Designing a minibinder for a YdhG-like protein

The target is a YdhG-like domain-containing protein from the Bacteroidota/Chlorobiota group. Its binding site combines strands bearing aromatic side chains, a glycine-rich turn with exposed backbone, and loops carrying lysine and arginine.

Target sequence: MSKVVKIRTQQTTANVEDFVNKVDNEQQRADSYAIIEMMKKISCEEPKMWGASIIGFGNKRYKSPKTGREVDWFLIGFSPRKANLSLHLAIDINKHEETIQKLGKFKTGVGCLYINKLTDIDQKQLEKLIKTALQNK

The starting binder has 75 residues: QNNFFHLPEDMELDEDTAQALYMSILIQIENPEESRKSAKKDFKESKKLQKSIKAVIEKFPDFIDMKELLEYLEE

Folding the sequences together gives this model.
């Protein structure tokens, strides 16, 4: 009998607007709504909460090559965090160097792009990355 | 600075972030058009990725999916 898995972020029924409205930082709150509209328009999906902190768009089931275990995940998403906004695009940054060079001021880590504010990046380049992320899924 | 898999010093490692790292790797290796050998090679060549996966396992020892992913990448 397998051990019970304690971590598994899943889509929830929590209200996205309630979550965003609790973000204390006014700039992050405004940027979150702008990112929601951008991702909603490009993905044609409604925003949903995933776990405690991720706003995700779409749904796809992925399968572990090791175990065959299936897990649902969003196609694209983001999280407003205390110091920044995390963009969850699940793309290989090394394959998109031209767009990344034009994107602006960001950091990377833990499979994510991090921005301090939306005005630090070129929004057309971000939209291009979002479209690319959706096409590769 | 542009180390995609590096765990930044000021990053809060919570359950959602740990799952997001796992899914970022899983999505790249689940794609039938992408070589799984390339993902294992990238893992073996990246001390920072290895450290990030270990940090997740250390903080969340019951995250069995991440442990199984580590085993797969080490094969």
């Amino acid at each position: 009998m397998s051990k019970v898995v304690k971590i598994r972020t899943q889509q929830t029924t929590a209200n996205v607007e309630d979550f965003v409205n609790k973000v204390d930082n006014e700039q992050q709150r405004a940027d979150s709504y702008a990112i929601i509209e951008m991702m909603k328009k490009i993905s044609c999906e409604e925003p949903k909460m995933w776990g405690a902190s991720i706003i995700g768009f779409g749904n796809k089931r992925y399968k572990s090559p090791k175990t065959g275990r299936e897990v649902d995940w969003f196609l694209i998403g983001f999280s407003p965090r205390k110091a920044n906004l995390s963009l969850h695009l699940a793309i290989d940054i090394n394959k998109h160097e031209e767009t990344i060079q034009k994107l602006g001021k960001f950091k990377t880590g833990v499979g994510c792009l991090y921005i301090n504010k939306l005005t630090d990046i070129d929004q057309k380049q971000l939209e291009k990355l979002i479209k690319t992320a959706l096409q590769n899924k | 600075q542009n180390n995609f898999f590096h765990l930044p010093e000021d990053m809060e490692l919570d359950e959602d972030t740990a799952q997001a790292l796992y899914m970022s790797i899983l999505i790249q290796i689940e794609n039938p058009e992408e070589s799984r050998k390339s993902a294992k090679k990238d893992f073996k060549e990246s001390k920072k990725l290895q450290k990030s996966i270990k940090a997740v396992i250390e903080k969340f020892p019951d995250f069995i999916d991440m442990k199984e992913l580590l085993e797969y990448l080490e094969e």

The binder's opening loop runs along the target's Gly109 to Gly111, its first helix crosses Trp73 and Tyr62, and its fourth helix meets the loop from Pro65 to Arg69. All structures and binding changes here come from a model's predictions, not from measurements.

Each variant is built on the current lead, the best design so far, and compared with it. Edits are always to the binder, and three-letter names refer to the target unless marked otherwise.

The first variant changes asparagine 2 to histidine and leucine 26 to glutamine. The asparagine has no steady contact, while the leucine rests on Tyr62. Our calculations indicate that the pair disfavors complex formation. The histidine gains contacts around Ile93, but the glutamine leaves Tyr62 to hydrogen bond with the Lys63 backbone. That may be poor compensation for uncovering an aromatic ring.

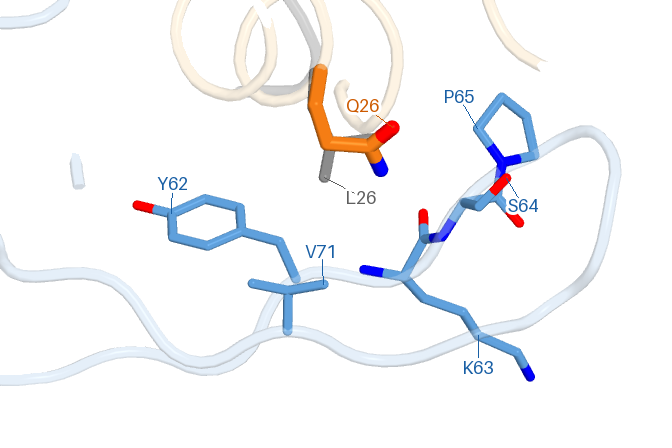
Leucine 26 to glutamine near Tyr62, Lys63 and Pro65, with the old side chain gray, the new one orange and target residues blue. These views use one predicted model apiece and draw its polar contacts as dashes; a bond that most other predictions lack is treated as absent in the text.

Next come aspartate 14 to glycine, alanine 20 to serine and tyrosine 72 to glutamate. The aspartate forms a salt bridge with Arg81, the alanine grazes Trp73 and His88, and the tyrosine lies against Pro65 and Lys66. This variant is predicted to lose affinity. The salt bridge and the Pro65 contact disappear, and serine makes only glancing contacts. Either loss could be responsible.

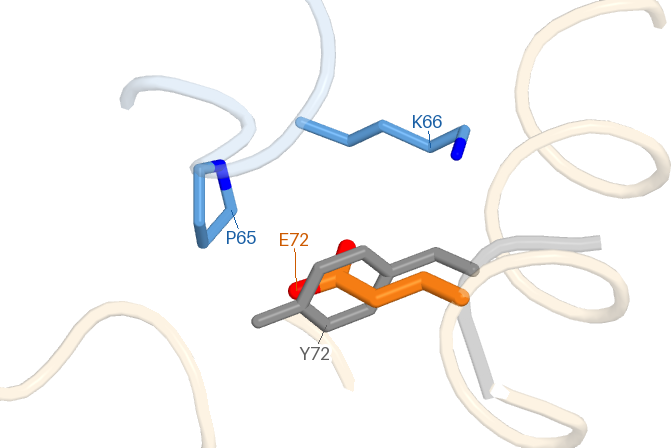
Tyrosine 72 to glutamate beside Pro65 and Lys66.

Another variant takes alanine 20 to isoleucine, arginine 36 to glutamate and phenylalanine 60 to tryptophan. The alanine sits near Trp73, the arginine brushes Pro65, and the phenylalanine touches Ile7. These edits are expected to leave binding about as is. Isoleucine reaches Ile54, Trp73 and Val110, and tryptophan keeps Ile7, but binder Asp16 loses a hydrogen bond to Ser53. Gains and losses may cancel.

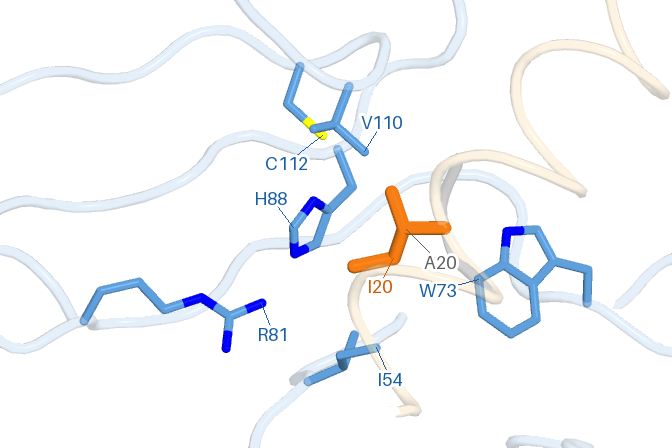
Alanine 20 to isoleucine among Ile54, Trp73, His88 and Val110.

The next edits are glutamine 1 to asparagine, asparagine 3 to histidine and aspartate 62 to serine. The glutamine has no steady partner, the asparagine skims Thr108 and Gly109, and the aspartate touches Lys6. Predicted binding is much the same. Serine settles against Val5 and the other two make little contact, suggesting that these positions are peripheral.

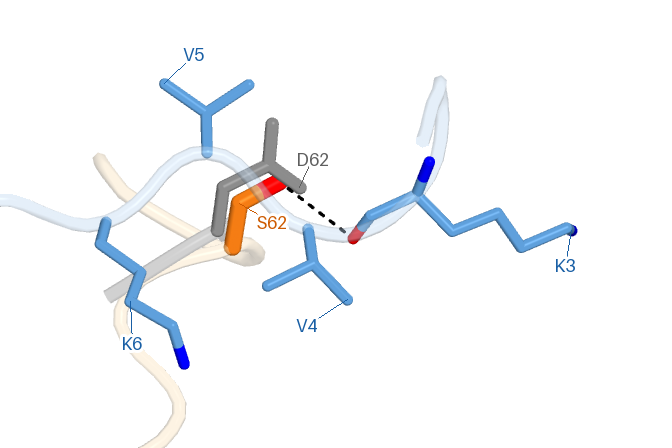
Aspartate 62 to serine beside Val5 and Lys6.

Now phenylalanine 4 goes to valine and alanine 20 to threonine. The phenylalanine contacts Ile93, Thr108, Gly111 and Cys112, while the alanine only just reaches Trp73 and His88. Modelled affinity stands above that of the current lead, so both edits carry forward. Valine keeps the backbone hydrogen bonds to Gly109 through Gly111, threonine fits against His88 and Val110, and binder Ser24 gains a hydrogen bond to the Val110 backbone. The helix may sit more snugly, though neither edit can be credited alone.

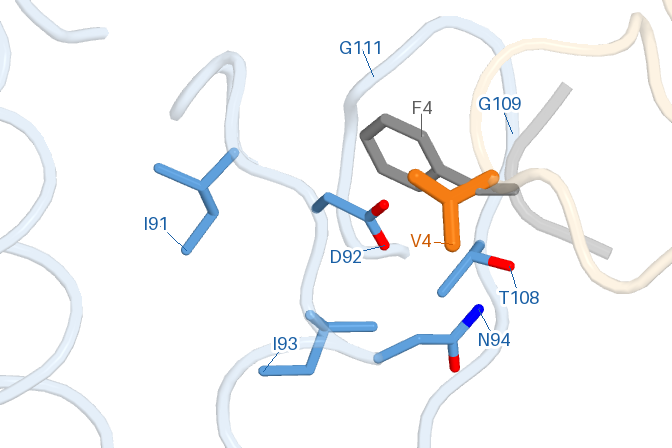
Phenylalanine 4 to valine near Asp92, Ile93 and Thr108.

The following variant changes histidine 6 to methionine, phenylalanine 60 to histidine and isoleucine 64 to lysine. The histidine bonds to Val110 through its backbone, the phenylalanine lies on Ile7, and the isoleucine brushes Val4, Lys6 and Arg69. Our calculations indicate that this disfavors complex formation. Methionine keeps the backbone bond, but position 60 loses its contact, and the new lysine touches Val5 in a positively charged neighborhood. Lost packing and charge repulsion are both plausible causes.

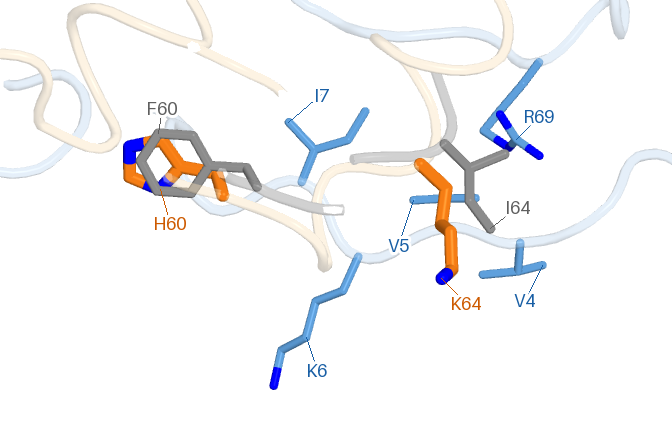
Isoleucine 64 to lysine and phenylalanine 60 to histidine near Val5, Lys6, Ile7 and Arg69.

Then come glutamate 30 to asparagine, proline 32 to serine and serine 38 to glutamine. The glutamate touches Tyr62 and hydrogen bonds to the Lys63 backbone, the proline has no steady contact, and the serine grazes Lys95. This variant is predicted to gain affinity and becomes the current lead. Contacts at the edited positions are unchanged, so they do not explain the gain. Elsewhere, binder Asp16, Glu68 and Glu71 add polar links to Ser53, Thr67 and Lys66 respectively, perhaps through a small shift in fit.

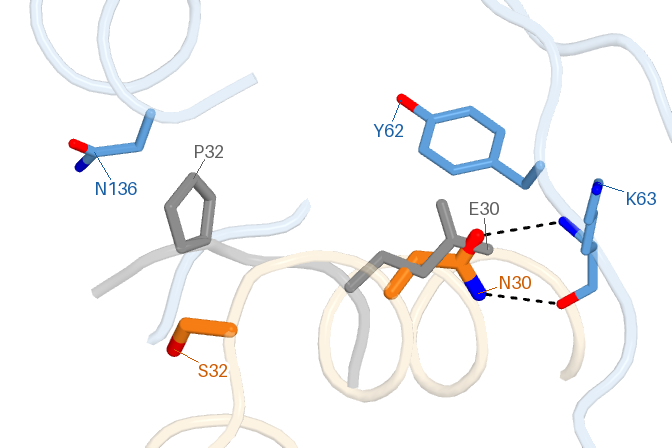
Glutamate 30 to asparagine and proline 32 to serine, with Tyr62, Lys63 and Asn136.

The next variant returns valine 4 to phenylalanine and changes isoleucine 64 to proline. The valine rests on Ile93 and Thr108, and the isoleucine on Val5. The pair is expected to leave binding essentially as is. The ring regains Gly111 and Cys112, while proline lets go of Val5. Unless these effects offset each other, valine is not essential at position 4.

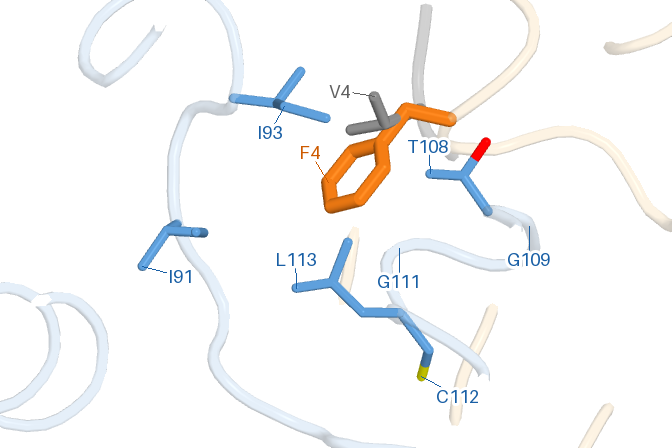
Valine 4 to phenylalanine among Ile93, Thr108, Gly111 and Cys112.

Valine 4 to lysine is then combined with glutamate 15 to serine and asparagine 30 to glutamine. The valine touches Ile93 and Thr108, the glutamate pairs with Arg8, and the asparagine meets Tyr62 and Lys63. Computed binding is about the same. Lysine preserves the valine's contacts, probably using its hydrocarbon stem, and glutamine keeps the Lys63 backbone bond. Serine gives up the Arg8 salt bridge, which appears dispensable.

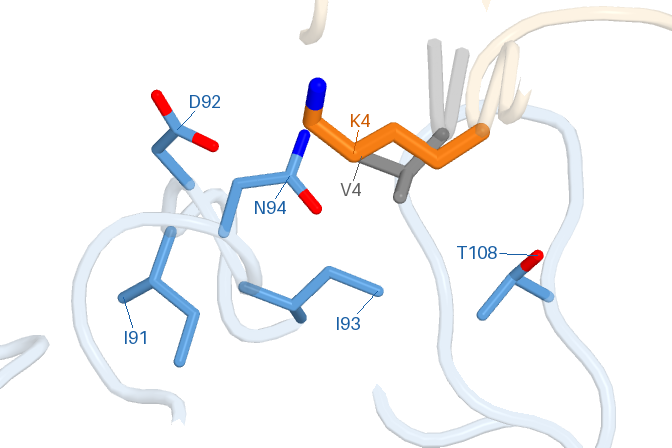
Valine 4 to lysine near Asp92, Ile93 and Thr108.

Another set is glutamate 15 to glutamine, phenylalanine 60 to leucine and glutamate 75 to leucine. In the current lead, the first two contact Arg8 and the third forms a salt bridge with Lys66. Predicted affinity falls below that of the current lead. Glutamine moves to Ile7, and neither leucine finds a steady partner. Since the Arg8 bridge seemed dispensable, the lost aromatic contact or Lys66 bridge is the likelier cause.

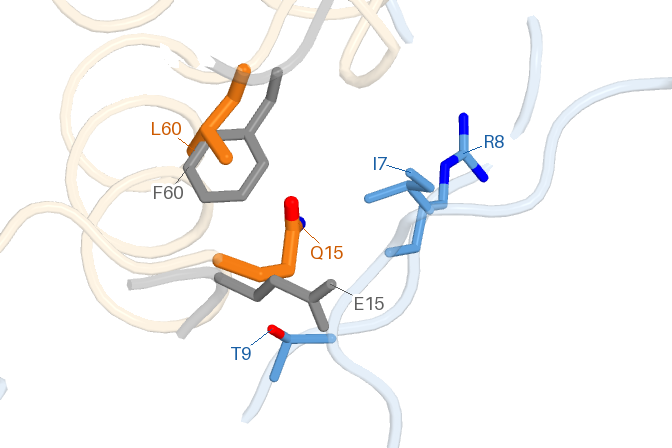
Glutamate 15 to glutamine and phenylalanine 60 to leucine beside Ile7, Arg8 and Thr9.

Next are valine 4 to histidine, proline 8 to asparagine and glutamate 68 to glutamine. The valine sits on Ile93 and Thr108, the proline on Gly109, and the glutamate engages Thr67 and Arg69. Our calculations indicate that the set is roughly neutral toward complex formation. Histidine keeps the valine's packing and a backbone bond to Val110, while asparagine bonds to the Thr108 backbone. Glutamine loses both polar links, which may be worth little on an exposed loop.

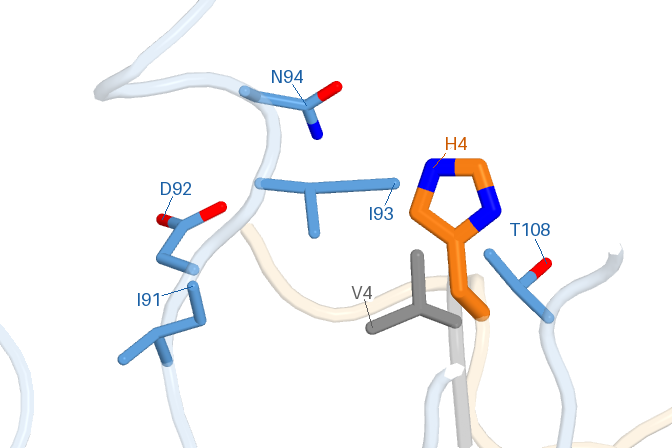
Valine 4 to histidine near Ile93 and Thr108.

Valine 4 to phenylalanine appears again, now with glutamate 68 to aspartate. The originals contact Ile93 and Thr108, and Thr67 and Arg69, respectively. The variant is predicted to keep roughly the affinity of the current lead. Phenylalanine again reaches Cys112, and the shorter acid trades its partners for Lys66. Both positions look tolerant.

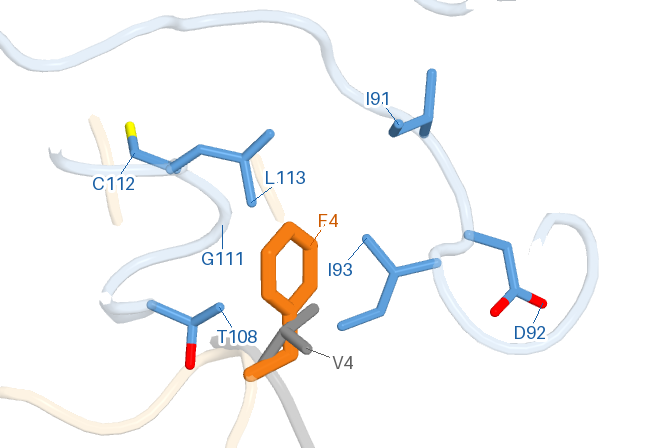
Valine 4 to phenylalanine beside Ile93, Gly111 and Cys112.

Glutamate 15 to arginine and glutamate 71 to methionine alter the residues that pair with Arg8 and Lys66. These edits are expected to leave binding largely as is. Arginine lies against Ile7, and methionine against Lys66. Solvent-exposed salt bridges often contribute little, which could explain why even a charge reversal is tolerated.

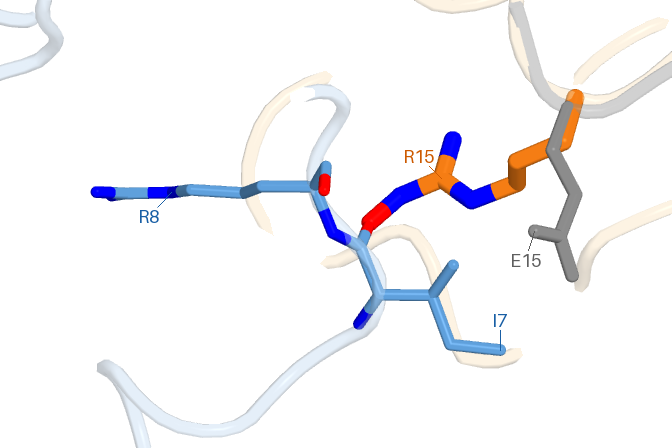
Glutamate 15 to arginine near Ile7 and Arg8.

The next variant has methionine 23 to phenylalanine, isoleucine 27 to leucine and glutamate 68 to aspartate. The methionine nestles among Tyr62, Val71 and Trp73, the isoleucine touches Tyr62 and Lys137, and the glutamate engages Thr67 and Arg69. Predicted binding is far weaker. Positions 23 and 27 keep their partners, but binder Asn30 loses Tyr62 and Lys63, and aspartate barely reaches the target. Because that aspartate was tolerated earlier, suspicion falls on the first helix, where a rigid ring or different branching may disturb a close fit.

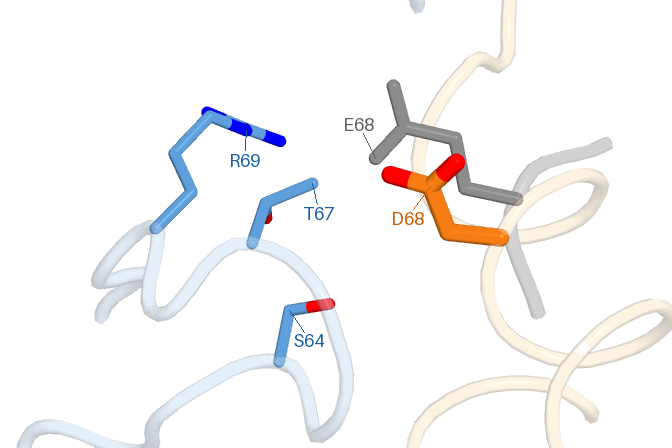
Glutamate 68 to aspartate near Ser64, Thr67 and Arg69.

Then aspartate 10 goes to serine and leucine 69 to aspartate. The originals only brush Lys107 and Pro65, respectively. Modelled affinity stands below that of the current lead. The new aspartate hydrogen bonds to Ser64 and the Lys66 backbone, yet binder Thr20 loses His88, and binder Phe5 and Gln28 lose bonds to the target's backbone. A charge in place of leucine may unsettle the binder's own packing.

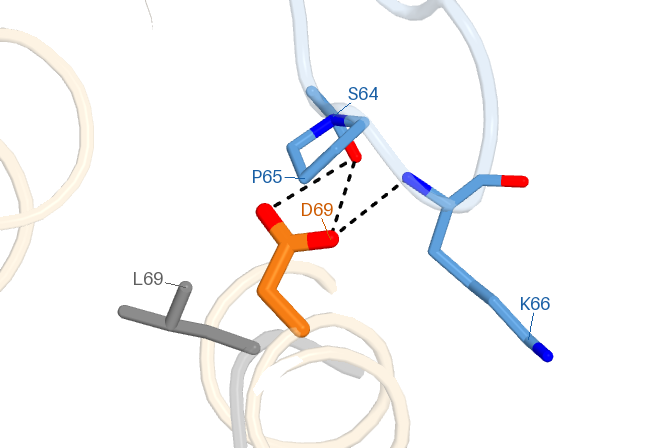
Leucine 69 to aspartate beside Ser64, Pro65 and Lys66.

Leucine 26 to isoleucine comes with glutamate 71 to isoleucine. The leucine touches Tyr62 and Lys63, and the glutamate pairs with Lys66. Our calculations indicate little effect on complex formation. Position 26 stays on Tyr62 and picks up Pro65, while position 71 rests on Lys66. Unlike the earlier glutamine, isoleucine keeps Tyr62 covered, which may be what matters.

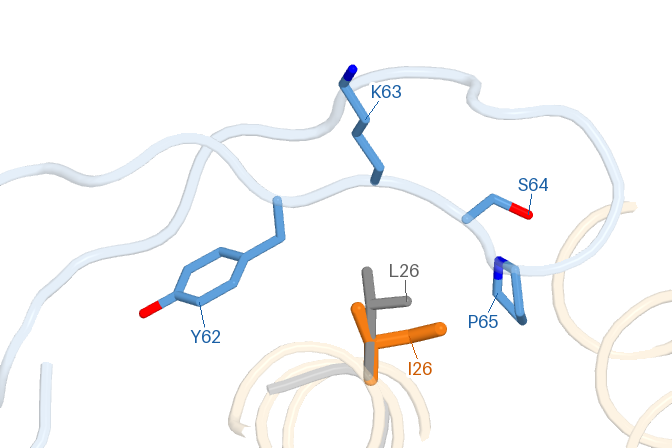
Leucine 26 to isoleucine near Tyr62, Lys63 and Pro65.

The best design overall carries phenylalanine 4 to valine, alanine 20 to threonine, glutamate 30 to asparagine, proline 32 to serine and serine 38 to glutamine. It is predicted to bind better than the start, with a confidently modelled interface.

Its sequence is: QNNVFHLPEDMELDEDTAQTLYMSILIQINNSEESRKQAKKDFKESKKLQKSIKAVIEKFPDFIDMKELLEYLEE

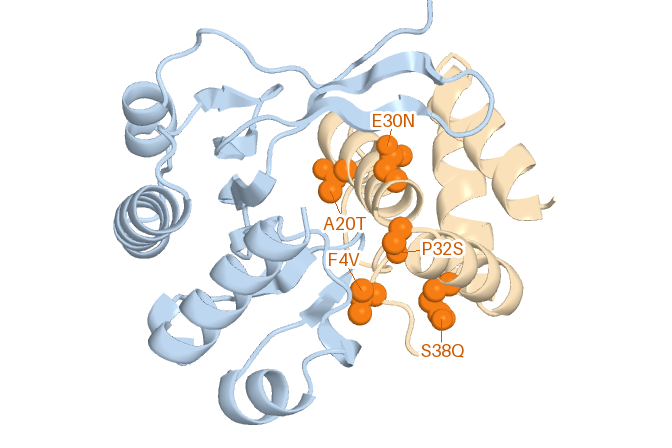
The final complex, with the target pale blue, the binder pale orange and side chains that differ from the start as orange spheres.

The predictions favor a binder whose residues 4 to 6 pair their backbone with the target's Val110 and Gly111, with considerable freedom in the side chain at 4. Along the first helix, they favor aspartates at 14 and 16 for Arg81 and Ser53, and threonine at 20 against His88. The aromatic patch of Tyr62 and Trp73 seems to want methionine at 23, leucine or isoleucine at 26 and isoleucine at 27, with asparagine at 30 bonding to the Lys63 backbone.

Farther out, the predictions favor a large aromatic at 60, tyrosine at 72 and glutamate at 75, while the acids at 15, 68 and 71 appear replaceable. They argue against reshaping 23 and 27 together, making 26 polar, or placing lysine at 64 or aspartate at 69. Every variant combined several edits, so these single-position preferences remain inferences.